Side-chain substitutions in a minibinder against a Pseudomonas DUF3077 protein

A glutamine stands out amid the alanines, leucines and isoleucine that line this site, offering a hydrogen-bonding amide on a largely nonpolar helical surface. It belongs to the target, a DUF3077 domain-containing protein from Pseudomonas, which is paired here with a helical minibinder of 74 residues. The structures and binding effects described below may be plausible, but all are computed and none has been measured.

The target sequence is: MTTLHNCKTLGITSFARCGDGSHTLFLVNSNVPADAALEYAAMLQASVNQALLEAVEGDSVAALLWPALYLGEMAKAVIEDLAEGAKATG

The starting binder sequence is: SKDELRRLARFNKRVIKFLLEIAESDVTEEEFIELLELFLEVYDDDEDDEAAQARFLRDVNRILERTRRRKRAR

Predicted complex (target, then binder):
């Protein structure tokens, strides 16, 4: 068995800053298996990529880039929380 | 510019493929941490930093190629 199966999200990474920037709305859920979390992060990055490609082909660059930034923030938060979880078990 | 967006889209395709490969892989916990730190480093870099993107692709491929070689050596 790979040791990837021993890795899970830690549940300490927050994102979606709001208000004056001192608060965040969302927290990565704890104990999500690493393979499931990575697959979801890949799906988020695929959605970012689709938005980028549509922005290249269309006239709505700004309208597409903001959703892409939000989705990218989610993917980064998942990866960050997985890294913290892996380090905590090591 | 739209050329920068195209370049970013091509880079992101590689990122997506790496994430999926890692999820299905036999990487060790130490390799997993190395890979995640590389992803975090490139996420924090300026999107226009082509040198950082090239280093990222090279370093991730180096780690994954080690795992692929372990599988083939069986």
């Amino acid at each position: 068995m790979t040791t990837l199966h021993n890795c899970k999200t830690l549940g300490i990474t927050s994102f979606a800053r709001c208000g004056d920037g001192s608060h965040t709305l969302f927290l990565v859920n704890s104990n999500v298996p690493a393979d499931a979390a990575l697959e979801y992060a890949a799906m988020l990055q695929a959605s970012v990529n689709q938005a980028l490609l549509e922005a290249v082909e269309g006239d709505s660059v700004a309208a597409l880039l903001w959703p892409a930034l939000y989705l990218g923030e989610m993917a980064k938060a998942v990866i960050e929380d997985l890294a913290e979880g892996a380090k905590a078990t090591g | 510019s739209k050329d920068e967006l195209r370049r970013l889209a091509r880079f992101n395709k590689r990122v997506i493929k790496f994430l999926l490969e890692i999820a299905e892989s036999d990487v060790t916990e130490e390799e997993f941490i190395e890979l995640l730190e590389l992803f975090l480093e490139v996420y924090d870099d300026d999107e226009d930093d082509e040198a950082a993107q090239a280093r990222f692709l090279r370093d991730v491929n180096r780690i994954l190629e080690r795992t692929r070689r372990r599988k083939r050596a069986r």

At the outset, the binder's first helix runs along the target from Val56 to Leu38. A short loop leads into the second helix, where binder Phe32, Ile33, Leu36, Phe39 and Leu40 cover a surface that includes target Leu4, Ile79 and Ala86. Binder Tyr43 hydrogen-bonds to the target's glutamine, Gln45, while binder Glu37 and Asp44 form salt bridges with target Lys87 and Lys76, respectively. Each variant is made from, and compared with, the baseline, meaning the best design up to that point. All substitutions are in the binder.

With p.Glu24Arg, predicted affinity increases. The original glutamate, at the end of the first helix, has no persistent contact with the target, whereas arginine just reaches target Glu39. Replacing a negative charge with a positive one near this carboxylate probably makes the approach more favorable. Binder Leu20 also comes to rest against target Glu39, and binder Val27 gains a backbone-to-backbone hydrogen bond with target Leu4. This variant becomes the baseline.

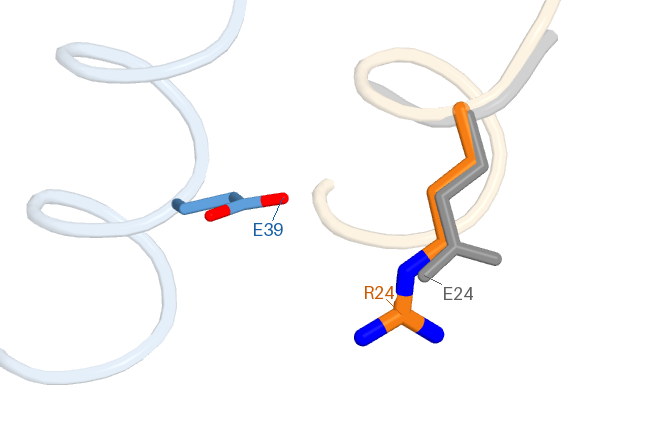
The p.Glu24Arg substitution beside target Glu39, with the old side chain in gray, the new one in orange and the target in blue. These views use one predicted model apiece and draw its polar contacts as dashes; the discussion ignores those that don't recur across predictions.

Predicted affinity increases with p.Val27Ala, in the loop between the first two helices. Valine both leans on target Leu4 and shares a backbone hydrogen bond with it; alanine keeps only the bond. Nearby, binder Glu29 gains contact with target Thr89. Since giving up the packing brings a net benefit, a smaller side chain may let the loop settle more comfortably against the target. Ala27 is carried forward with Arg24.

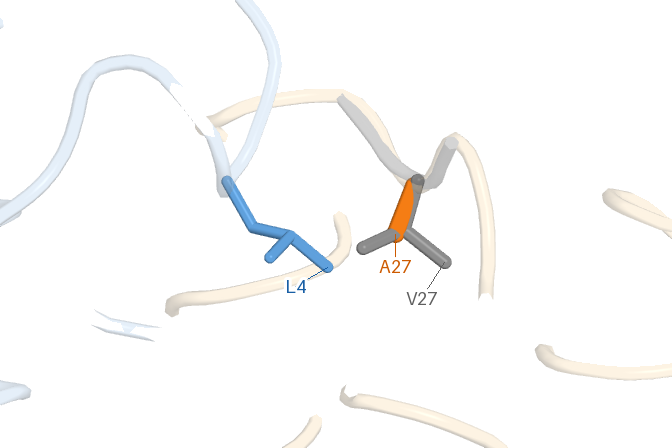
The p.Val27Ala substitution with target Leu4.

The pair p.Leu8Trp + p.Ala27Thr decreases predicted affinity sharply. In the first helix, tryptophan lies against target Leu52 as leucine does. In the loop, threonine only grazes target Thr3 and Leu4, and the backbone bond to Leu4 disappears. So do the hydrogen bond from the backbone of binder Ser25 to target His5 and the contacts of binder Ala23 and Thr28 with target Asp35 and Met1. A displaced loop is a likely cause, although the bulky tryptophan may contribute. Neither substitution is retained.

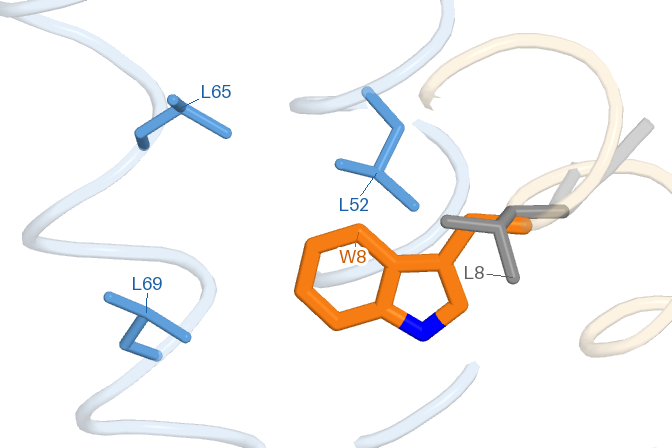
The p.Leu8Trp substitution with target Leu52, Leu65 and Leu69.

Combining p.Leu20Arg + p.Glu29Arg increases predicted affinity. Arg20, in the first helix, keeps leucine's contact with target Ala42 but loses that with Glu39, which binder Ala23 now meets. At the start of the second helix, Arg29 preserves the backbone bond to target Thr2 and the packing against Thr2 and Thr89, trades Cys7 for Gly90, and adds hydrogen bonds to the target backbone at Ala86 and Lys87. Arginine suits such a helix end, where carbonyl oxygens are exposed, but the effects of the two substitutions are not separated here. Both enter the baseline.

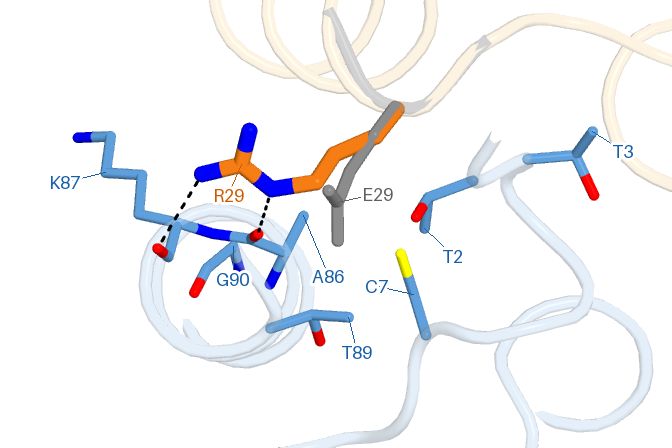
The p.Glu29Arg substitution among target Thr2, Thr3, Cys7, Ala86, Lys87, Thr89 and Gly90.

For p.Lys13Arg + p.Val15Ile, both in the first helix, predicted affinity is essentially unchanged. Lysine makes a glancing contact with target Asn49, and arginine adds an equally faint one with Leu53. Isoleucine sits more fully against target Gln45 than valine does. These conservative changes appear to add too little to matter, and the baseline stands.

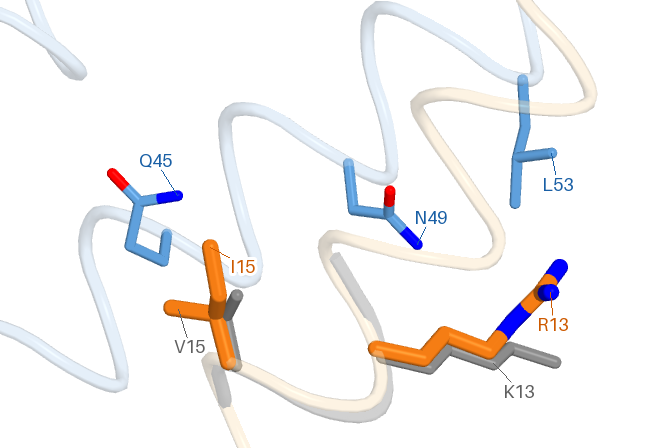
The p.Lys13Arg + p.Val15Ile substitutions with target Gln45, Asn49 and Leu53.

A large decrease in predicted affinity follows p.Phe32Tyr + p.Leu36Trp in the second helix. Phe32 occupies a pocket formed by target Leu4, Cys7, Ala34, Leu38 and Ala86, and tyrosine loses touch with Ala34 and Leu38. Tryptophan keeps leucine's contacts with target Ile79, Leu82 and Ala83 and extends to Leu38. Binder Leu19 and Ala23 part from target Ala41 and Asp35, and binder Ser25 loses its bond to target His5. The added bulk may wedge the first helix and loop away, though neither substitution can be blamed individually. The pair is discarded.

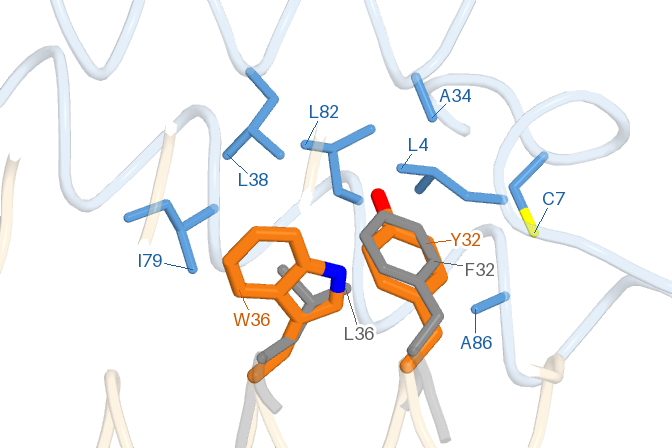
The p.Phe32Tyr + p.Leu36Trp substitutions with target Leu4, Cys7, Ala34, Leu38, Ile79, Leu82 and Ala86.

Near the far end of the second helix, p.Tyr43Met leaves predicted affinity about level. Methionine still lies against target Lys76 and Ile79 but gives up both the hydrogen bond and the packing with Gln45. Binder Arg29 also loses its bond to the backbone of target Lys87. The tyrosine hydroxyl thus seems dispensable, perhaps because its bond to the glutamine largely replaces bonds to water. Tyr43 stays in the baseline.

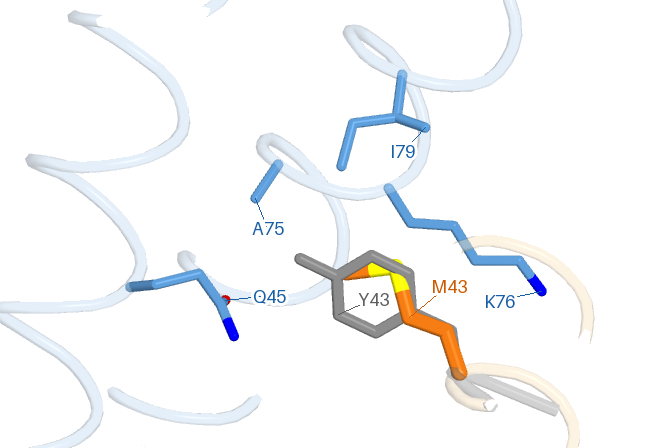
The p.Tyr43Met substitution with target Gln45, Ala75, Lys76 and Ile79.

On its own, p.Val15Ile has no appreciable effect on predicted affinity. The extra carbon again turns a marginal contact with target Gln45 into a fuller one, but more hydrocarbon against this polar residue apparently earns little. Valine is kept.

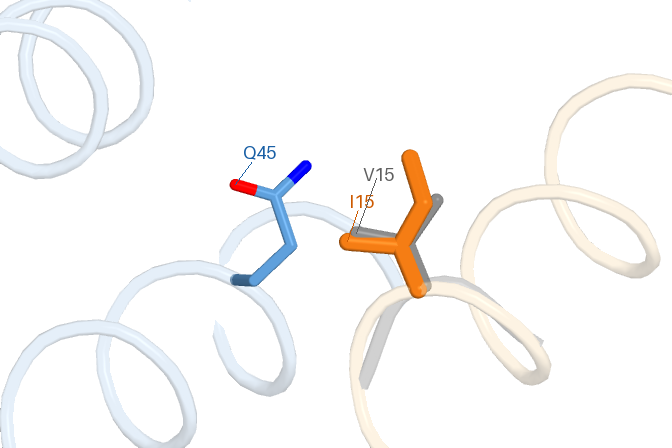
The p.Val15Ile substitution with target Gln45.

Predicted affinity decreases steeply with p.Ala27Pro. Proline retains a backbone hydrogen bond with target Leu4 and even adds packing against it. The losses lie in the first helix, where binder Leu19 leaves target Ala41 and binder Ala23 leaves target Asp35 and Leu38. The ring restricts backbone geometry, so it may alter how the loop positions that helix. The baseline keeps alanine.

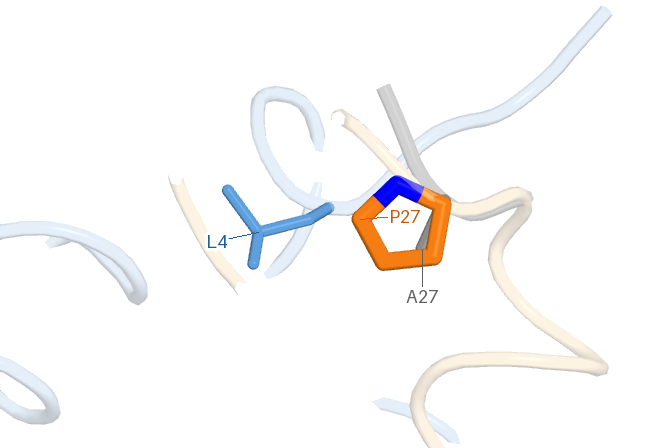
The p.Ala27Pro substitution with target Leu4.

In the third helix, p.Leu57Val makes little difference to predicted affinity. Neither side chain engages the target consistently. Binder Phe39 loses contact with target Ile79, and binder Tyr43 its hydrogen bond to target Gln45, without evident cost; the contacts do not explain these indirect shifts. The substitution is not adopted.

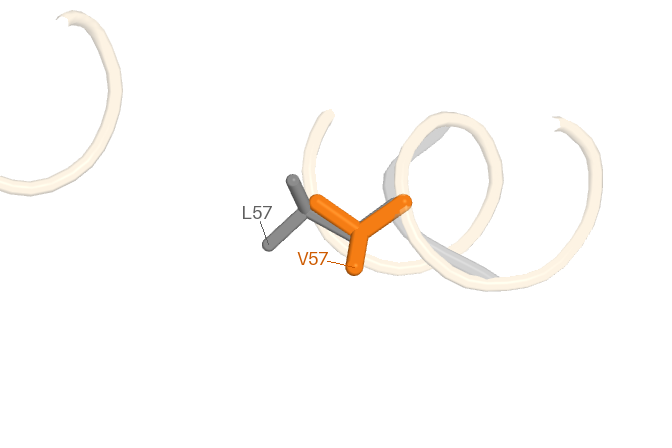
The p.Leu57Val substitution, with no target residue near enough to be drawn.

Introducing p.Ile16Asn decreases predicted affinity. Isoleucine, in the body of the first helix, rests on target Gln45 and Ala46, while asparagine holds only Ala46. Binder Val15 and Leu19 gain contact with target Gln45, but binder Asn12 separates from target Asn49. The likely penalty is that a polar amide, costly to strip of water, replaces a well-fitted nonpolar group. Ile16 is retained.

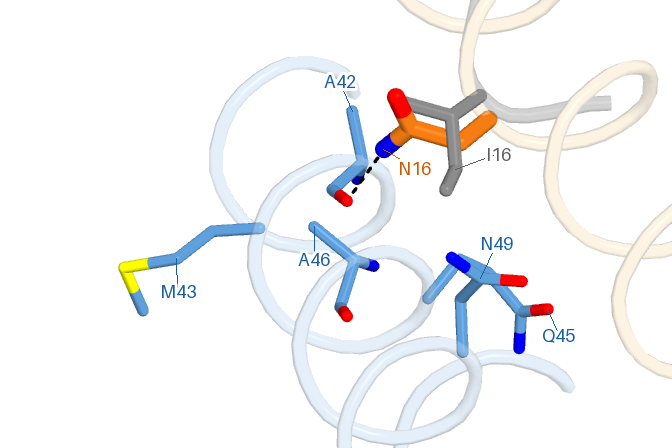
The p.Ile16Asn substitution with target Ala42, Met43, Gln45, Ala46 and Asn49.

When p.Lys13Arg is made alone, predicted affinity holds steady. Arginine skims target Asn49 and Leu53, where lysine skims only Asn49. The charge is conserved and the contacts remain slight, which suggests a peripheral position. The baseline is unaltered.

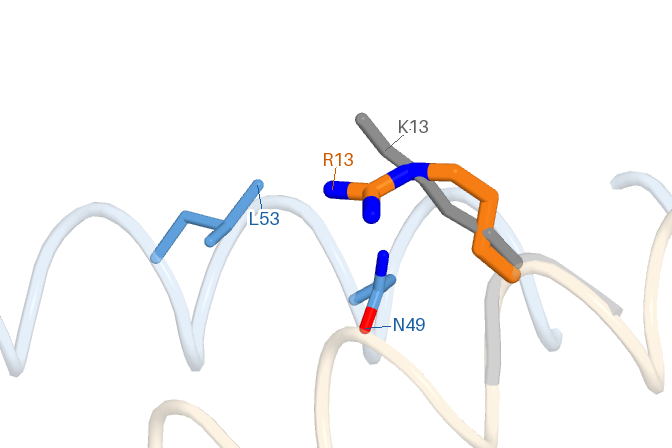
The p.Lys13Arg substitution with target Asn49 and Leu53.

The variant p.Arg20Lys roughly matches the baseline in predicted affinity. Both side chains lie against target Ala42, presumably through their aliphatic stems, so the guanidinium group appears to offer nothing special here. Arg20 remains in place.

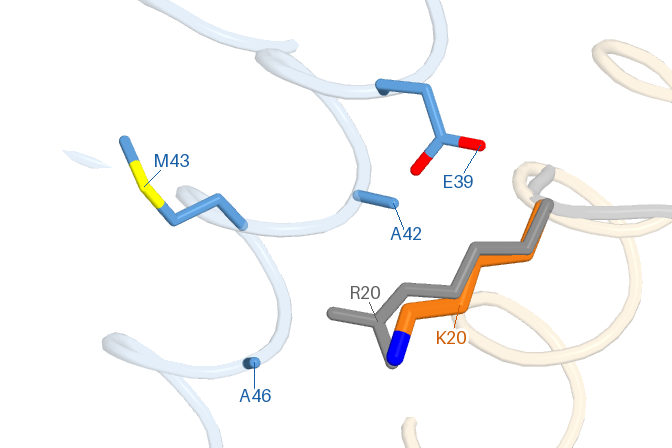
The p.Arg20Lys substitution with target Glu39, Ala42, Met43 and Ala46.

With p.Phe32Thr, predicted affinity stays about the same. Threonine keeps the contact with target Leu4 but no longer reaches Cys7, Ala34, Leu38 or Ala86. The contacts do not explain why so much packing can be lost at no clear cost, and the result cautions against judging a residue's importance by its neighbors alone. Phenylalanine stays in the baseline.

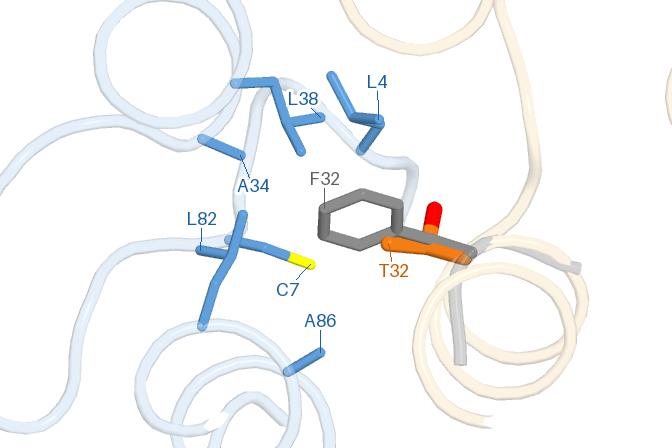
The p.Phe32Thr substitution with target Leu4, Cys7, Ala34, Leu38, Leu82 and Ala86.

Together, p.Val15Ser + p.Ile33Gln greatly decrease predicted affinity. Serine loses valine's faint contact with target Gln45. In the second helix, glutamine keeps isoleucine's contact with target Lys87 but not with Ala86. The surroundings rearrange: binder Leu19 shifts from target Ala41 to Leu38, binder Phe32 shifts from target Leu38 to Leu82, and binder Arg29 settles against target Ala86 while losing its bond to Lys87. Both substitutions replace branched hydrocarbon with a polar group and could disturb the interface or the binder's own packing, so their shares are unknown. Both are dropped.

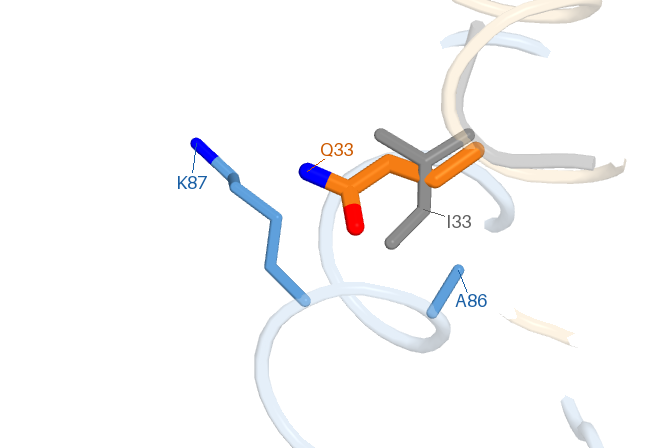
The p.Ile33Gln substitution with target Ala86 and Lys87.

Reversing a charge with p.Arg20Glu leaves predicted affinity much as it is. Glutamate only brushes target Ala42, against which arginine rests. Binder Ala23 loses contact with target Glu39, while binder Val15 moves against target Gln45. Charge at this position evidently counts for little, which hints, without proof, that Arg29 accounts for the earlier paired gain. The baseline keeps Arg20.

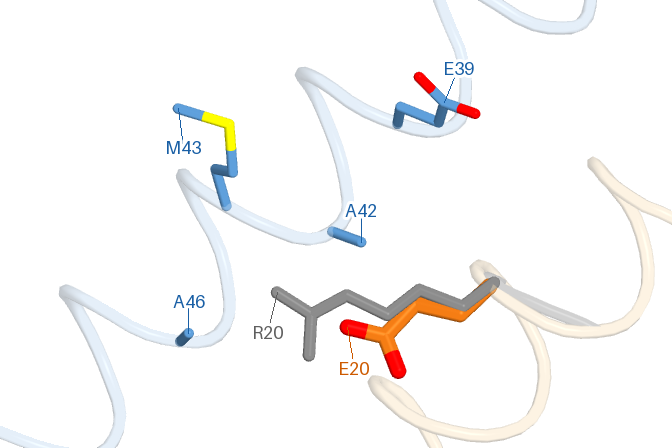
The p.Arg20Glu substitution with target Glu39, Ala42, Met43 and Ala46.

The substitution p.Ala27Leu brings a large decrease in predicted affinity. Leucine makes only a tenuous contact with target Leu4, and the backbone bond is gone. Binder Ser25 loses its bond to target His5, and binder Leu19 and Ala23 lose target Ala41 and Glu39. Read alongside valine, proline and the threonine-containing pair, this suggests that the loop fits best with a small residue that leaves its backbone unconstrained. Alanine is retained.

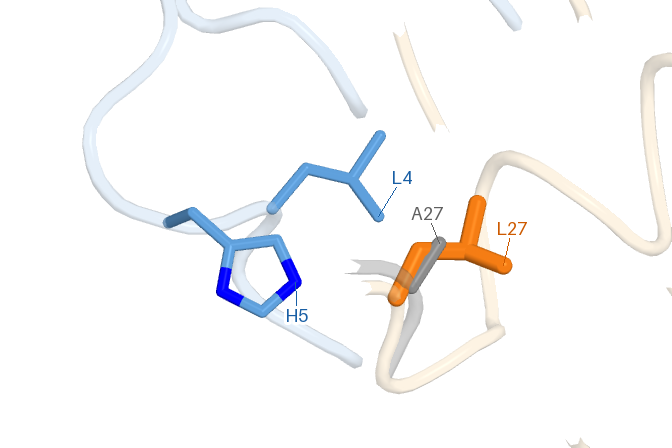
The p.Ala27Leu substitution with target Leu4 and His5.

No clear change in predicted affinity accompanies p.Lys13Gln + p.Phe39Val. Glutamine grazes target Asn49 as lysine does, and valine, in the second helix, still meets target Ile79. Binder Leu19 exchanges target Ala41 for Ile79, possibly compensating for the missing ring, while binder Asn12 and Ala23 lose target Asn49 and Asp35. The pair is tolerated but not carried forward.

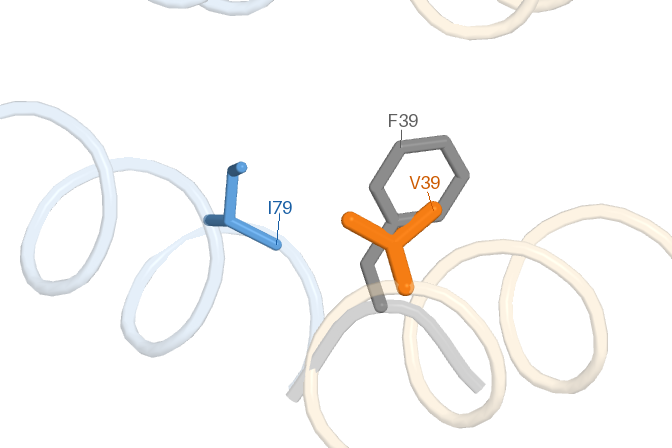
The p.Phe39Val substitution with target Ile79.

Predicted affinity is effectively unchanged by p.Tyr43Trp. The indole keeps tyrosine's packing with target Gln45, Lys76 and Ile79 and adds Ala75, but makes no hydrogen bond to Gln45. Binder Leu19 and Phe39 lose contact with target Ala41 and Ile79. As with methionine, a sizeable, mostly nonpolar side chain over target Lys76 and Ile79 appears to serve as well as tyrosine. The baseline is kept.

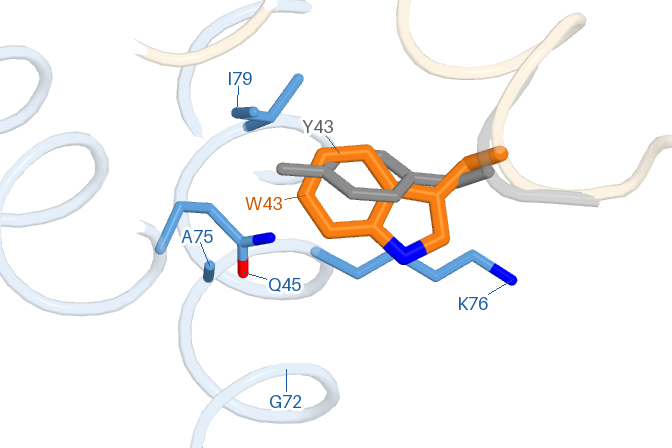
The p.Tyr43Trp substitution with target Gln45, Gly72, Ala75, Lys76 and Ile79.

The best design overall carries p.Leu20Arg + p.Glu24Arg + p.Val27Ala + p.Glu29Arg. Its predicted affinity is far higher than that of the starting binder, and its interface is modelled with confidence. In this complex, binder Arg24 forms a salt bridge with target Glu39.

Its sequence is: SKDELRRLARFNKRVIKFLREIARSDATREEFIELLELFLEVYDDDEDDEAAQARFLRDVNRILERTRRRKRAR

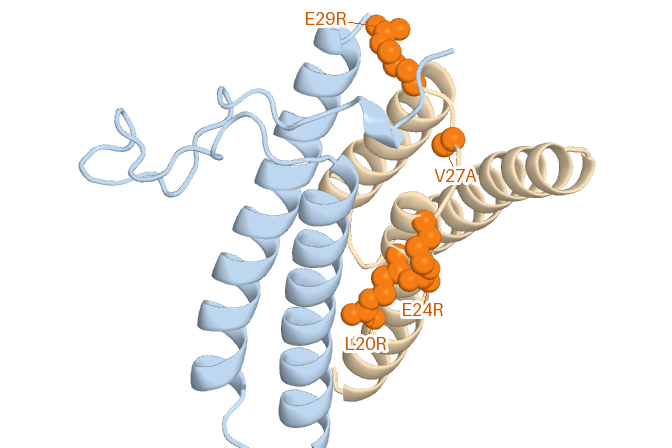
The whole final complex, with the target in pale blue, the binder in pale orange and the side chains that differ from the start as orange spheres.

The predictions favor a binder that lays two helices along the target's nonpolar surface and holds the connecting loop against its N-terminal segment. Binder position 16 is better hydrophobic, as isoleucine, over target Gln45 and Ala46. Position 27 does best as alanine, with the loop backbone bonded to target Leu4 and His5. Arginine is favored at position 24, opposite target Glu39, and probably at position 29, where it reaches the target backbone at Ala86 and Lys87. Binder Leu19, Ala23, Ile33 and Leu36 supply further nonpolar packing that seems worth preserving, although the first two are never varied and the others only in pairs.

The predictions allow more latitude at binder positions 13 and 20, which accept several long polar side chains, and at position 43, which accepts tyrosine, methionine or tryptophan. Smaller residues are tolerated at position 32 and, within a pair, at position 39, without benefit. They argue against a larger residue or proline at position 27 and asparagine at position 16 and, on the evidence of pairs, against enlarging positions 32 and 36 together or making positions 15 and 33 both polar. Added contact at one position is no guarantee of higher predicted affinity, particularly when it comes with losses along the loop and first helix.